# Minibinder recognition of a carboxymuconolactone decarboxylase-like protein

The target is a carboxymuconolactone decarboxylase-like domain-containing protein from Pseudomonadota.

Target sequence: MSDLVPLSDADWPGGIADMLPGFAGRLDIYRVMAHHPRLLRAWSDLRQHVVVDTTLGLERSEVVILRTGVRHGSDYEWGHHVSRARKLGMAEARIASIKGPLEEMTPEDATLAGAVDALLERSRLTPAQQAGVEALVGREGMFDLMATVGFYTVLAFIANSAGLTLDANIRAELEKTPAP

Starting binder sequence: SLEDRIKAAIAKLQEERRKLQAVKDKLKAAIASGGSNAAEIARLREEIAVLRKIIHALKLRIFGLLFQWKKSGEPSSEAYEELLEKVHEDEIVP

Computed backbone of the complex, before any changes:
């Protein structure tokens, strides 16, 4: 049993008190990261870019996030980002396809998911993958893809090591409409 | 009041969010028309970066005010969550 429990409001570190009303106090993964408050504060600027302001666009970002989560076996990331993908209007069949073989995805989704696979397996893109990714999302988008894979790899390490379960609101949502 | 200050800051946040969306739409259109004006595309990207920094700073300030407001014991849970939801619009994901 992991003792990396999400910090309660009562145990919230004083040095990041201003972060409690924000994203960090509303997501159990960040209540776990709050065990290291200096890390969480530094993390928040990167999160703003990677999660909110990404040059990938939100739908393409979800493809990268979902594939990364599947590859790390992070049910926490999968559940949260299935919820976000649905709110963006992504079709159920498209979301489901991200768990499966590249050839059953759209060509654009396969390009992104294939890049995720290459980064996780080999820590690099081939020249052909680099060209394909840049053609789809631009050079800045290619760097945002790499940053997103790294970002969610760290979150998967934390969530899996902590044995983290879904936040209650997401669990309730997925009980009504199961994730693929 | 602290509540009035929070509401005013949220209104400012929503105005800056509208400006950001308008600039994003202009950038999308400029790229879709072939991207022939690289100077305009660069200027729009810079404007987006500036607006993102303004919005981020506003959000952090509002969260600080919300923290003080909740700590004061003044708001009901419902009143607090109502204003908090306006700040968090589409951002509560890992």
């Amino acid at each position: 049993m992991s003792d990396l429990v999400p910090l309660s409001d009562a145990d919230w570190p004083g040095g990041i008190a201003d972060m409690l009303p924000g994203f960090a106090g509303r997501l159990d993964i960040y209540r776990v990261m709050a065990h290291h408050p200096r890390l969480l504060r530094a993390w928040s600027d990167l999160r703003q870019h990677v999660v909110v302001d990404t040059t990938l666009g939100l739908e393409r970002s979800e493809v990268v996030i979902l594939r990364t989560g599947v590859r790390h076996g992070s049910d926490y990331e999968w559940g949260h980002h299935v919820s976000r993908a649905r709110k963006l209007g992504m079709a159920e069949a498209r979301i489901a396809s991200i768990k499966g073989p590249l050839e059953e995805m759209t060509p654009e989704d396969a390009t992104l998911a294939g890049a995720v696979d290459a980064l996780l397996e080999r820590s690099r893109l081939t020249p052909a993958q680099q060209a394909g990714v840049e053609a789809l999302v631009g050079r800045e988008g290619m760097f945002d893809l790499m940053a997103t894979v790294g970002f969610y790899t760290v979150l998967a390490f934390i969530a899996n090591s902590a044995g983290l379960t879904l936040d209650a609101n997401i669990r309730a949502e997925l009980e009504k409409t199961p994730a693929p | 009041s602290l509540e009035d200050r929070i509401k005013a800051a949220i209104a400012k946040l929503q105005e800056e969010r509208r400006k950001l969306q308008a600039v994003k739409d202009k950038l999308k259109a400029a790229i879709a028309s072939g991207g022939s004006n690289a100077a305009e595309i660069a200027r729009l990207r810079e404007e987006i970066a500036v607006l993102r920094k303004i919005i981020h700073a506003l959000k952090l300030r509002i969260f600080g005010l919300l923290f003080q407001w909740k700590k004061s014991g003044e708001p009901s849970s419902e009143a607090y969550e109502e204003l908090l939801e306006k700040v968090h619009e589409d951002e509560i994901v890992p």

All structures and binding effects described here are computed by a prediction model, not measured in a laboratory.

## 1. His56→Trp/Phe63→Gly

The binder's second helix receives His56→Trp/Phe63→Gly. His56 hydrogen-bonds to target Asp45 and Gln48, while Phe63 rests against target Pro21 and Gly22. The predicted outcome is an improvement, and this design becomes the incumbent.

Trp56 keeps the bond to Asp45 and lies against target Ser44 and Gln48, whereas Gly63 makes little contact. The larger indole plausibly adds buried surface while still donating a hydrogen bond, but neither mutation can be credited alone.

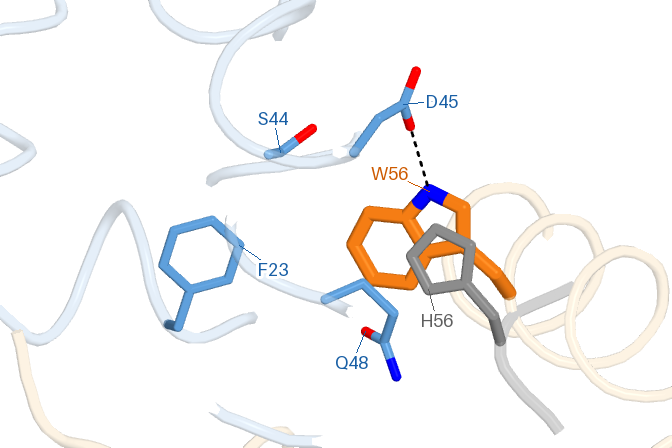
His56→Trp beside target Phe23, Ser44, Asp45 and Gln48, with the old side chain gray, the new one orange and target residues blue. These views use one predicted model apiece and draw its polar contacts as dashes; the discussion ignores those that don't recur across predictions.

## 2. Phe67→Leu/Glu91→Lys

Binder Phe67 contacts target Ala17 and Leu20. Binder Glu91 touches target Val52, pairs with Arg84 and bonds through its backbone to Arg47. If Phe67→Leu/Glu91→Lys is introduced, binding is predicted to weaken sharply, so the incumbent stands.

The binder can no longer be placed reliably. Losing the aromatic ring or bringing a positive charge near two arginines could be responsible.

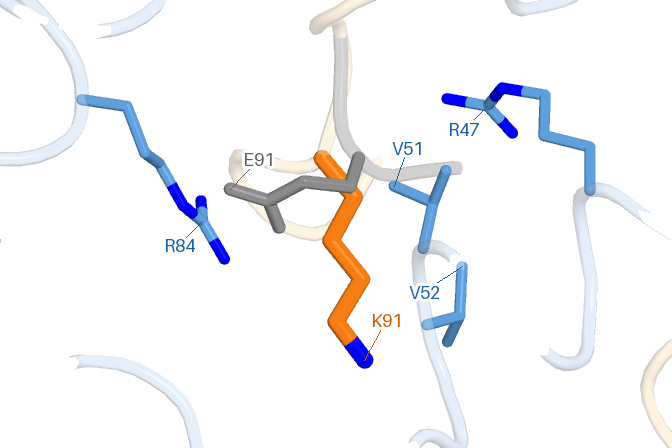
Glu91→Lys with target Arg47, Val51, Val52 and Arg84.

## 3. Arg52→Trp/Leu60→Ala

Binder Arg52 lies against target Asp53, and binder Leu60 grazes target Asp18, Met19 and Arg41. Should Arg52→Trp/Leu60→Ala be adopted, the target is expected to be held far more weakly. The incumbent remains.

The modelled complex is too uncertain to assign contacts. A bulky indole may fit poorly beside the aspartate, although shortening Leu60 could also matter.

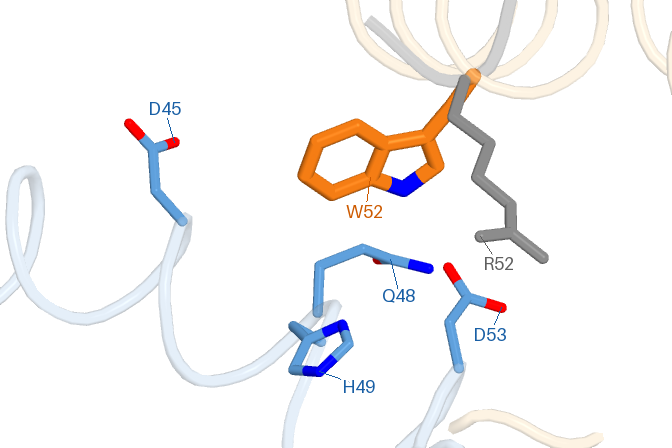
Arg52→Trp with target Asp45, Gln48, His49 and Asp53.

## 4. His88→Asn

His88, in the incumbent's third helix, has no stable contact with the target. The His88→Asn mutation enhances predicted affinity and is carried forward.

Asn88 hydrogen-bonds to the backbone of target Pro21, restoring an interaction that histidine makes in the starting binder but loses in design 1. The compact amide probably suits the spacing better.

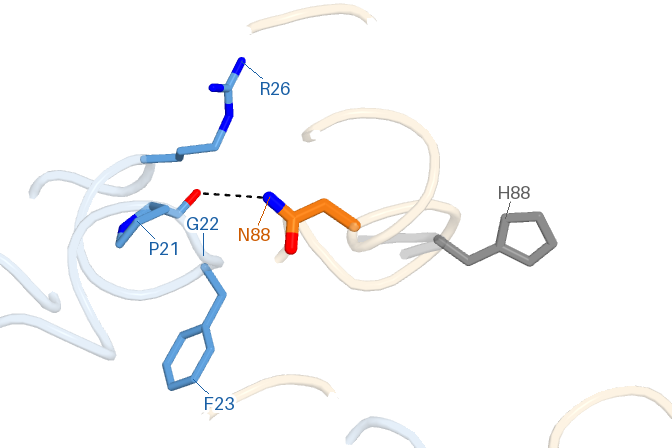
His88→Asn with target Pro21, Gly22, Phe23 and Arg26.

## 5. Ile92→Asp

The binder's C-terminal loop receives Ile92→Asp. The isoleucine nestles against target Phe23, Arg26 and Leu27. The computed outcome is a decline, and Ile92 stays.

Asp92 forms a salt bridge with Arg26, which binder Asn88 now also touches, but it loses Phe23 and Leu27. An ion pair apparently cannot repay the loss of this hydrophobic packing.

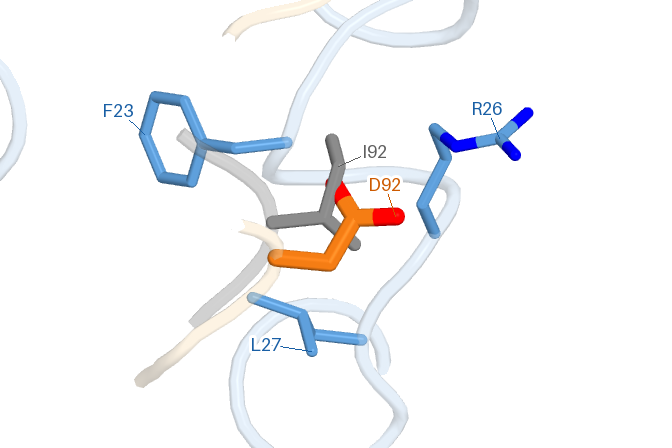
Ile92→Asp with target Phe23, Arg26 and Leu27.

## 6. Tyr80→Leu/Leu84→Val

In the binder's third helix, Leu84 sits against target Pro21, which Tyr80 only brushes. If Tyr80→Leu/Leu84→Val is introduced, modelled binding weakens greatly, and the incumbent is retained.

Leu80 makes no lasting target contact, and Val84 scarcely reaches target Arg26. Shrinking both side chains may leave this helix poorly supported, but the design does not separate their effects.

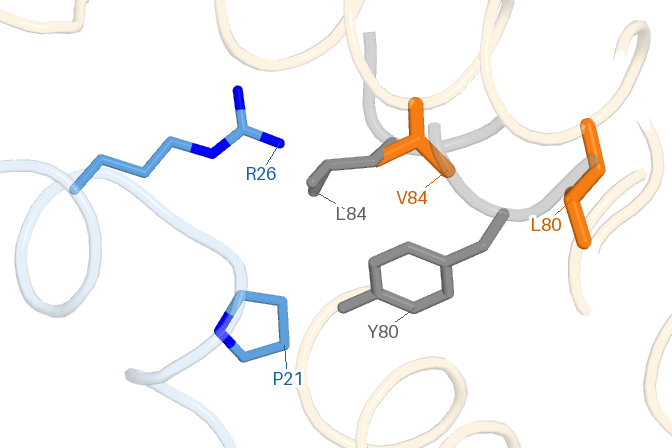
Tyr80→Leu/Leu84→Val with target Pro21 and Arg26.

## 7. Leu66→Ile/Pro94→Asn

Binder Leu66 contacts target Pro21. The binder's terminal Pro94 sits among target Leu27, Ile29, Tyr76 and His80, its backbone bonded to Tyr152. Should Leu66→Ile/Pro94→Asn be adopted, the predicted hold on the target is much weaker. Neither mutation is kept.

Ile66 still meets Pro21. Asn94 retains His80 and Tyr152, touches target Tyr30 and hydrogen-bonds to Glu77, while binder Val93 shifts from target His81 to Val51. A polar amide may be costly in this partly hydrophobic site, or β-branched isoleucine may strain the second helix.

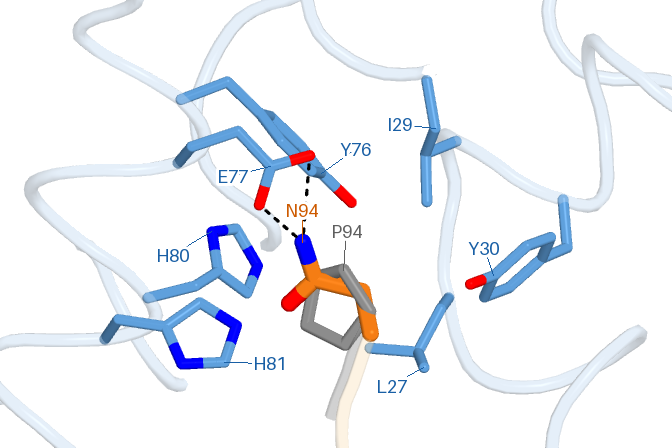
Pro94→Asn with target Leu27, Ile29, Tyr30, Tyr76, Glu77 and His80.

## 8. Arg52→Lys/Leu60→Lys

In the incumbent, Arg52 forms a salt bridge with target Asp53, and Leu60 skims target Asp18, Met19 and Arg41. The Arg52→Lys/Leu60→Lys pair reduces predicted affinity and is set aside.

Lys52 touches Asp53 without the salt bridge, Lys60 pairs with target Asp45, and binder Trp56 loses a contact with target Phe23. Lys60 might disturb Trp56, which shares Asp45, but the contacts do not settle the cause.

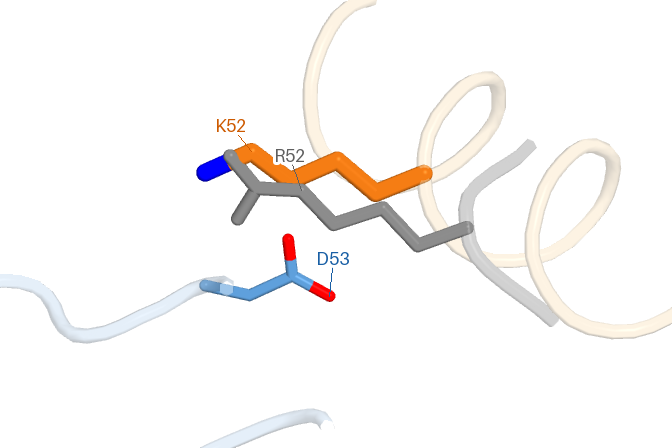
Arg52→Lys with target Asp53.

## 9. Arg52→Gln/Leu84→Val

The binder receives Arg52→Gln/Leu84→Val, replacing the arginine paired with target Asp53 and the leucine resting on target Pro21. The predicted outcome is an improvement, giving a new incumbent.

Gln52 stays against Asp53, Val84 only grazes target Pro21 and Arg26, and binder Trp56 loses target Phe23. These contacts do not explain the gain. Valine's acceptability here suggests that design 6 suffers from Tyr80→Leu, alone or in combination.

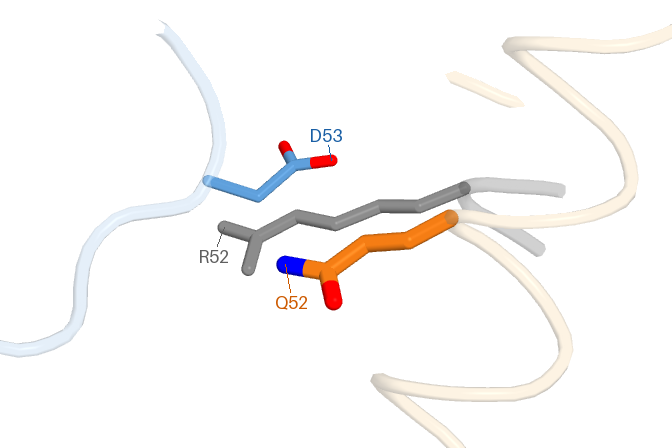
Arg52→Gln with target Asp53.

## 10. Glu81→His/Val84→Leu

Binder Glu81 forms a salt bridge with target Arg26, while binder Val84 lightly touches Arg26 and Pro21. If Glu81→His/Val84→Leu is introduced, binding is expected to weaken markedly. The incumbent stands.

Leu84 regains its packing against Pro21, but His81 finds no steady partner. Binder Glu85 takes up Arg26, and binder Lys70 loses its salt bridge to target Asp9. The two broken ion pairs are plausible causes, though the leucine may contribute.

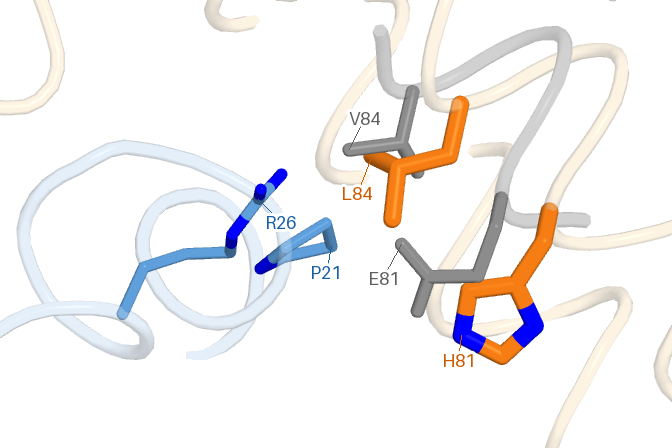
Glu81→His/Val84→Leu with target Pro21 and Arg26.

## 11. Pro94→Ala

The incumbent's Pro94 contacts target Leu27, Tyr76 and His80, with backbone bonds to His81 and Tyr152. Should Pro94→Ala be adopted, the target is predicted to be held about equally tightly. Proline stays.

Ala94 touches His80 and bonds through its backbone to target Tyr30 and Tyr152, while binder Val93 again trades target His81 for Val51. The ring appears dispensable, so its loss alone is unlikely to explain design 7.

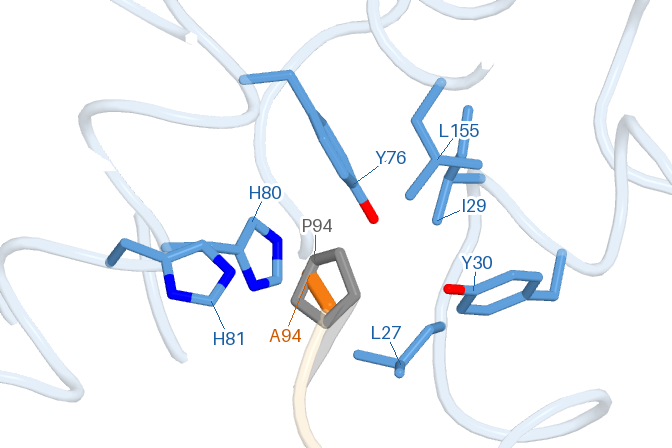
Pro94→Ala with target Leu27, Tyr30, Tyr76, His80 and His81.

## 12. Ile92→Asp

In the present incumbent, Ile92 still lies against target Phe23, Arg26 and Leu27. The Ile92→Asp mutation reduces computed affinity here too and is discarded.

Asp92 both touches Arg26 and pairs with its charge, but the other two contacts vanish, and binder Pro94 loses target Leu27 and its bond to His81. The repeated result suggests a preference for a nonpolar side chain.

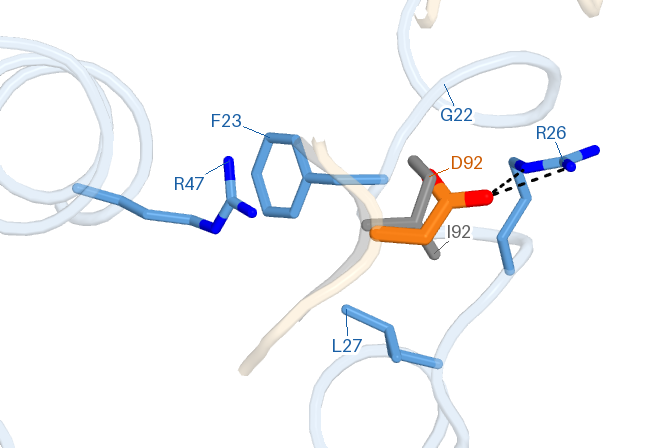
Ile92→Asp with target Gly22, Phe23, Arg26, Leu27 and Arg47.

## 13. Glu81→Leu

The binder receives Glu81→Leu at the residue paired with target Arg26. The modelled outcome is a decline, leaving the incumbent in place.

Leu81 makes no persistent target contact, and binder Pro94 loses its bond to target His81. Binder Glu85 again engages Arg26, seemingly without compensating. This single mutation supports a role for the carboxylate at position 81.

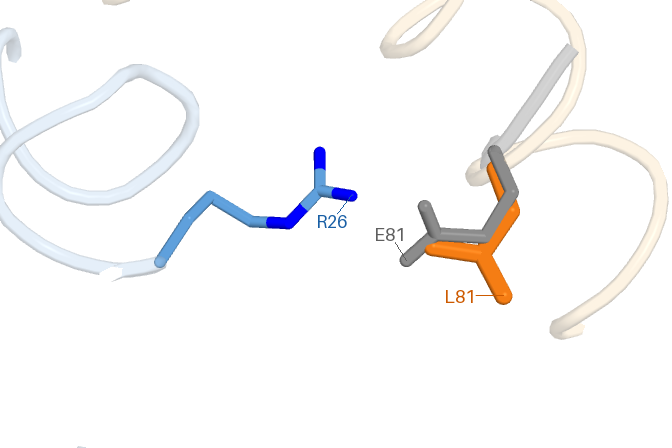
Glu81→Leu with target Arg26.

## 14. Lys59→Gln/Phe67→Tyr

Binder Lys59 just reaches target Gln48, and binder Phe67 covers target Ala17 and Leu20. If Lys59→Gln/Phe67→Tyr is introduced, binding is predicted to improve, and this design becomes the incumbent.

Gln59 and Tyr67 make the same contacts as their predecessors. Tyrosine preserves the aromatic packing, but the contacts reveal neither the reason for the gain nor which mutation supplies it.

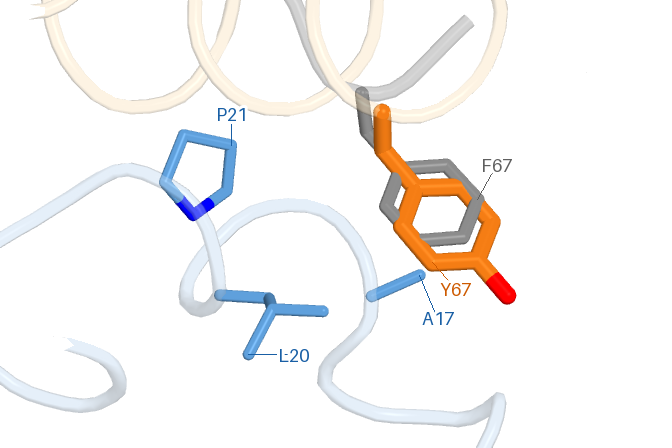
Phe67→Tyr with target Ala17, Leu20 and Pro21.

## 15. Glu91→Asn

Binder Glu91 touches target Val52 and bonds through its backbone to target Arg47. Should Glu91→Asn be adopted, the expected hold on the target is about the same. The incumbent remains.

Asn91 preserves both interactions, which suggests that neither requires a negative side chain.

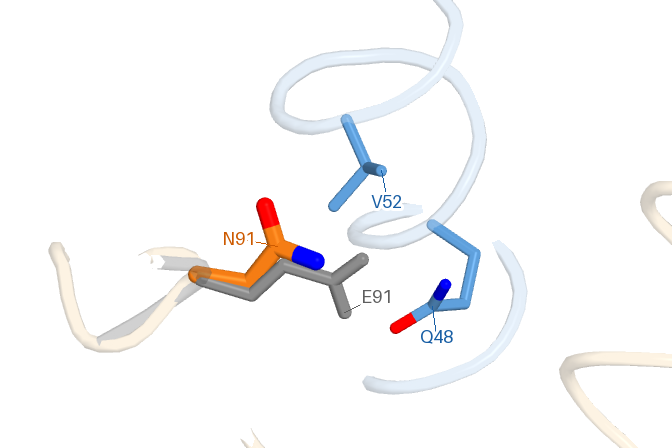
Glu91→Asn with target Gln48 and Val52.

## The resulting binder

Design 14 is the best overall, with a confidently modelled interface and far better predicted binding than the start. It carries Arg52→Gln/His56→Trp/Lys59→Gln/Phe63→Gly/Phe67→Tyr/Leu84→Val/His88→Asn.

Final binder sequence: SLEDRIKAAIAKLQEERRKLQAVKDKLKAAIASGGSNAAEIARLREEIAVLQKIIWALQLRIGGLLYQWKKSGEPSSEAYEELVEKVNEDEIVP

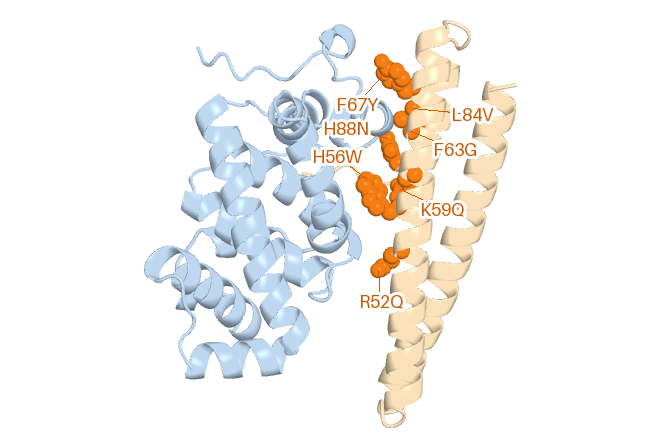
The final complex, with the target pale blue, the binder pale orange and side chains that differ from the start as orange spheres.

## What the target asks of a binder

Along the binder's second helix, the predictions favor a combination of polar and aromatic contacts. Gln52 hydrogen-bonds to target Asp53, and Trp56 bonds to target Asp45 while covering Ser44 and Gln48. Binder Leu66 and Tyr67 cover the target's nonpolar Ala17, Leu20 and Pro21, and binder Lys70 pairs with target Asp9.

Single mutations give the clearest predicted preferences: glutamate at 81 for target Arg26, asparagine at 88 for the target's Pro21 backbone, and hydrophobic isoleucine at 92 for target Phe23 and Leu27. The rest of the binder's tail attaches through backbone bonds to target Arg47, Arg84 and Tyr152, along with some packing, and tolerates asparagine at 91 or alanine at 94.

The predictions disfavor replacing Ile92 with aspartate or removing the acid at 81. Tryptophan at 52, alanine or lysine at 60, isoleucine at 66, leucine at 67 or 80, lysine at 52 or 91 and asparagine at 94 also warrant caution, though each appears only alongside another mutation. Against this target, a new salt bridge does not by itself ensure better predicted binding.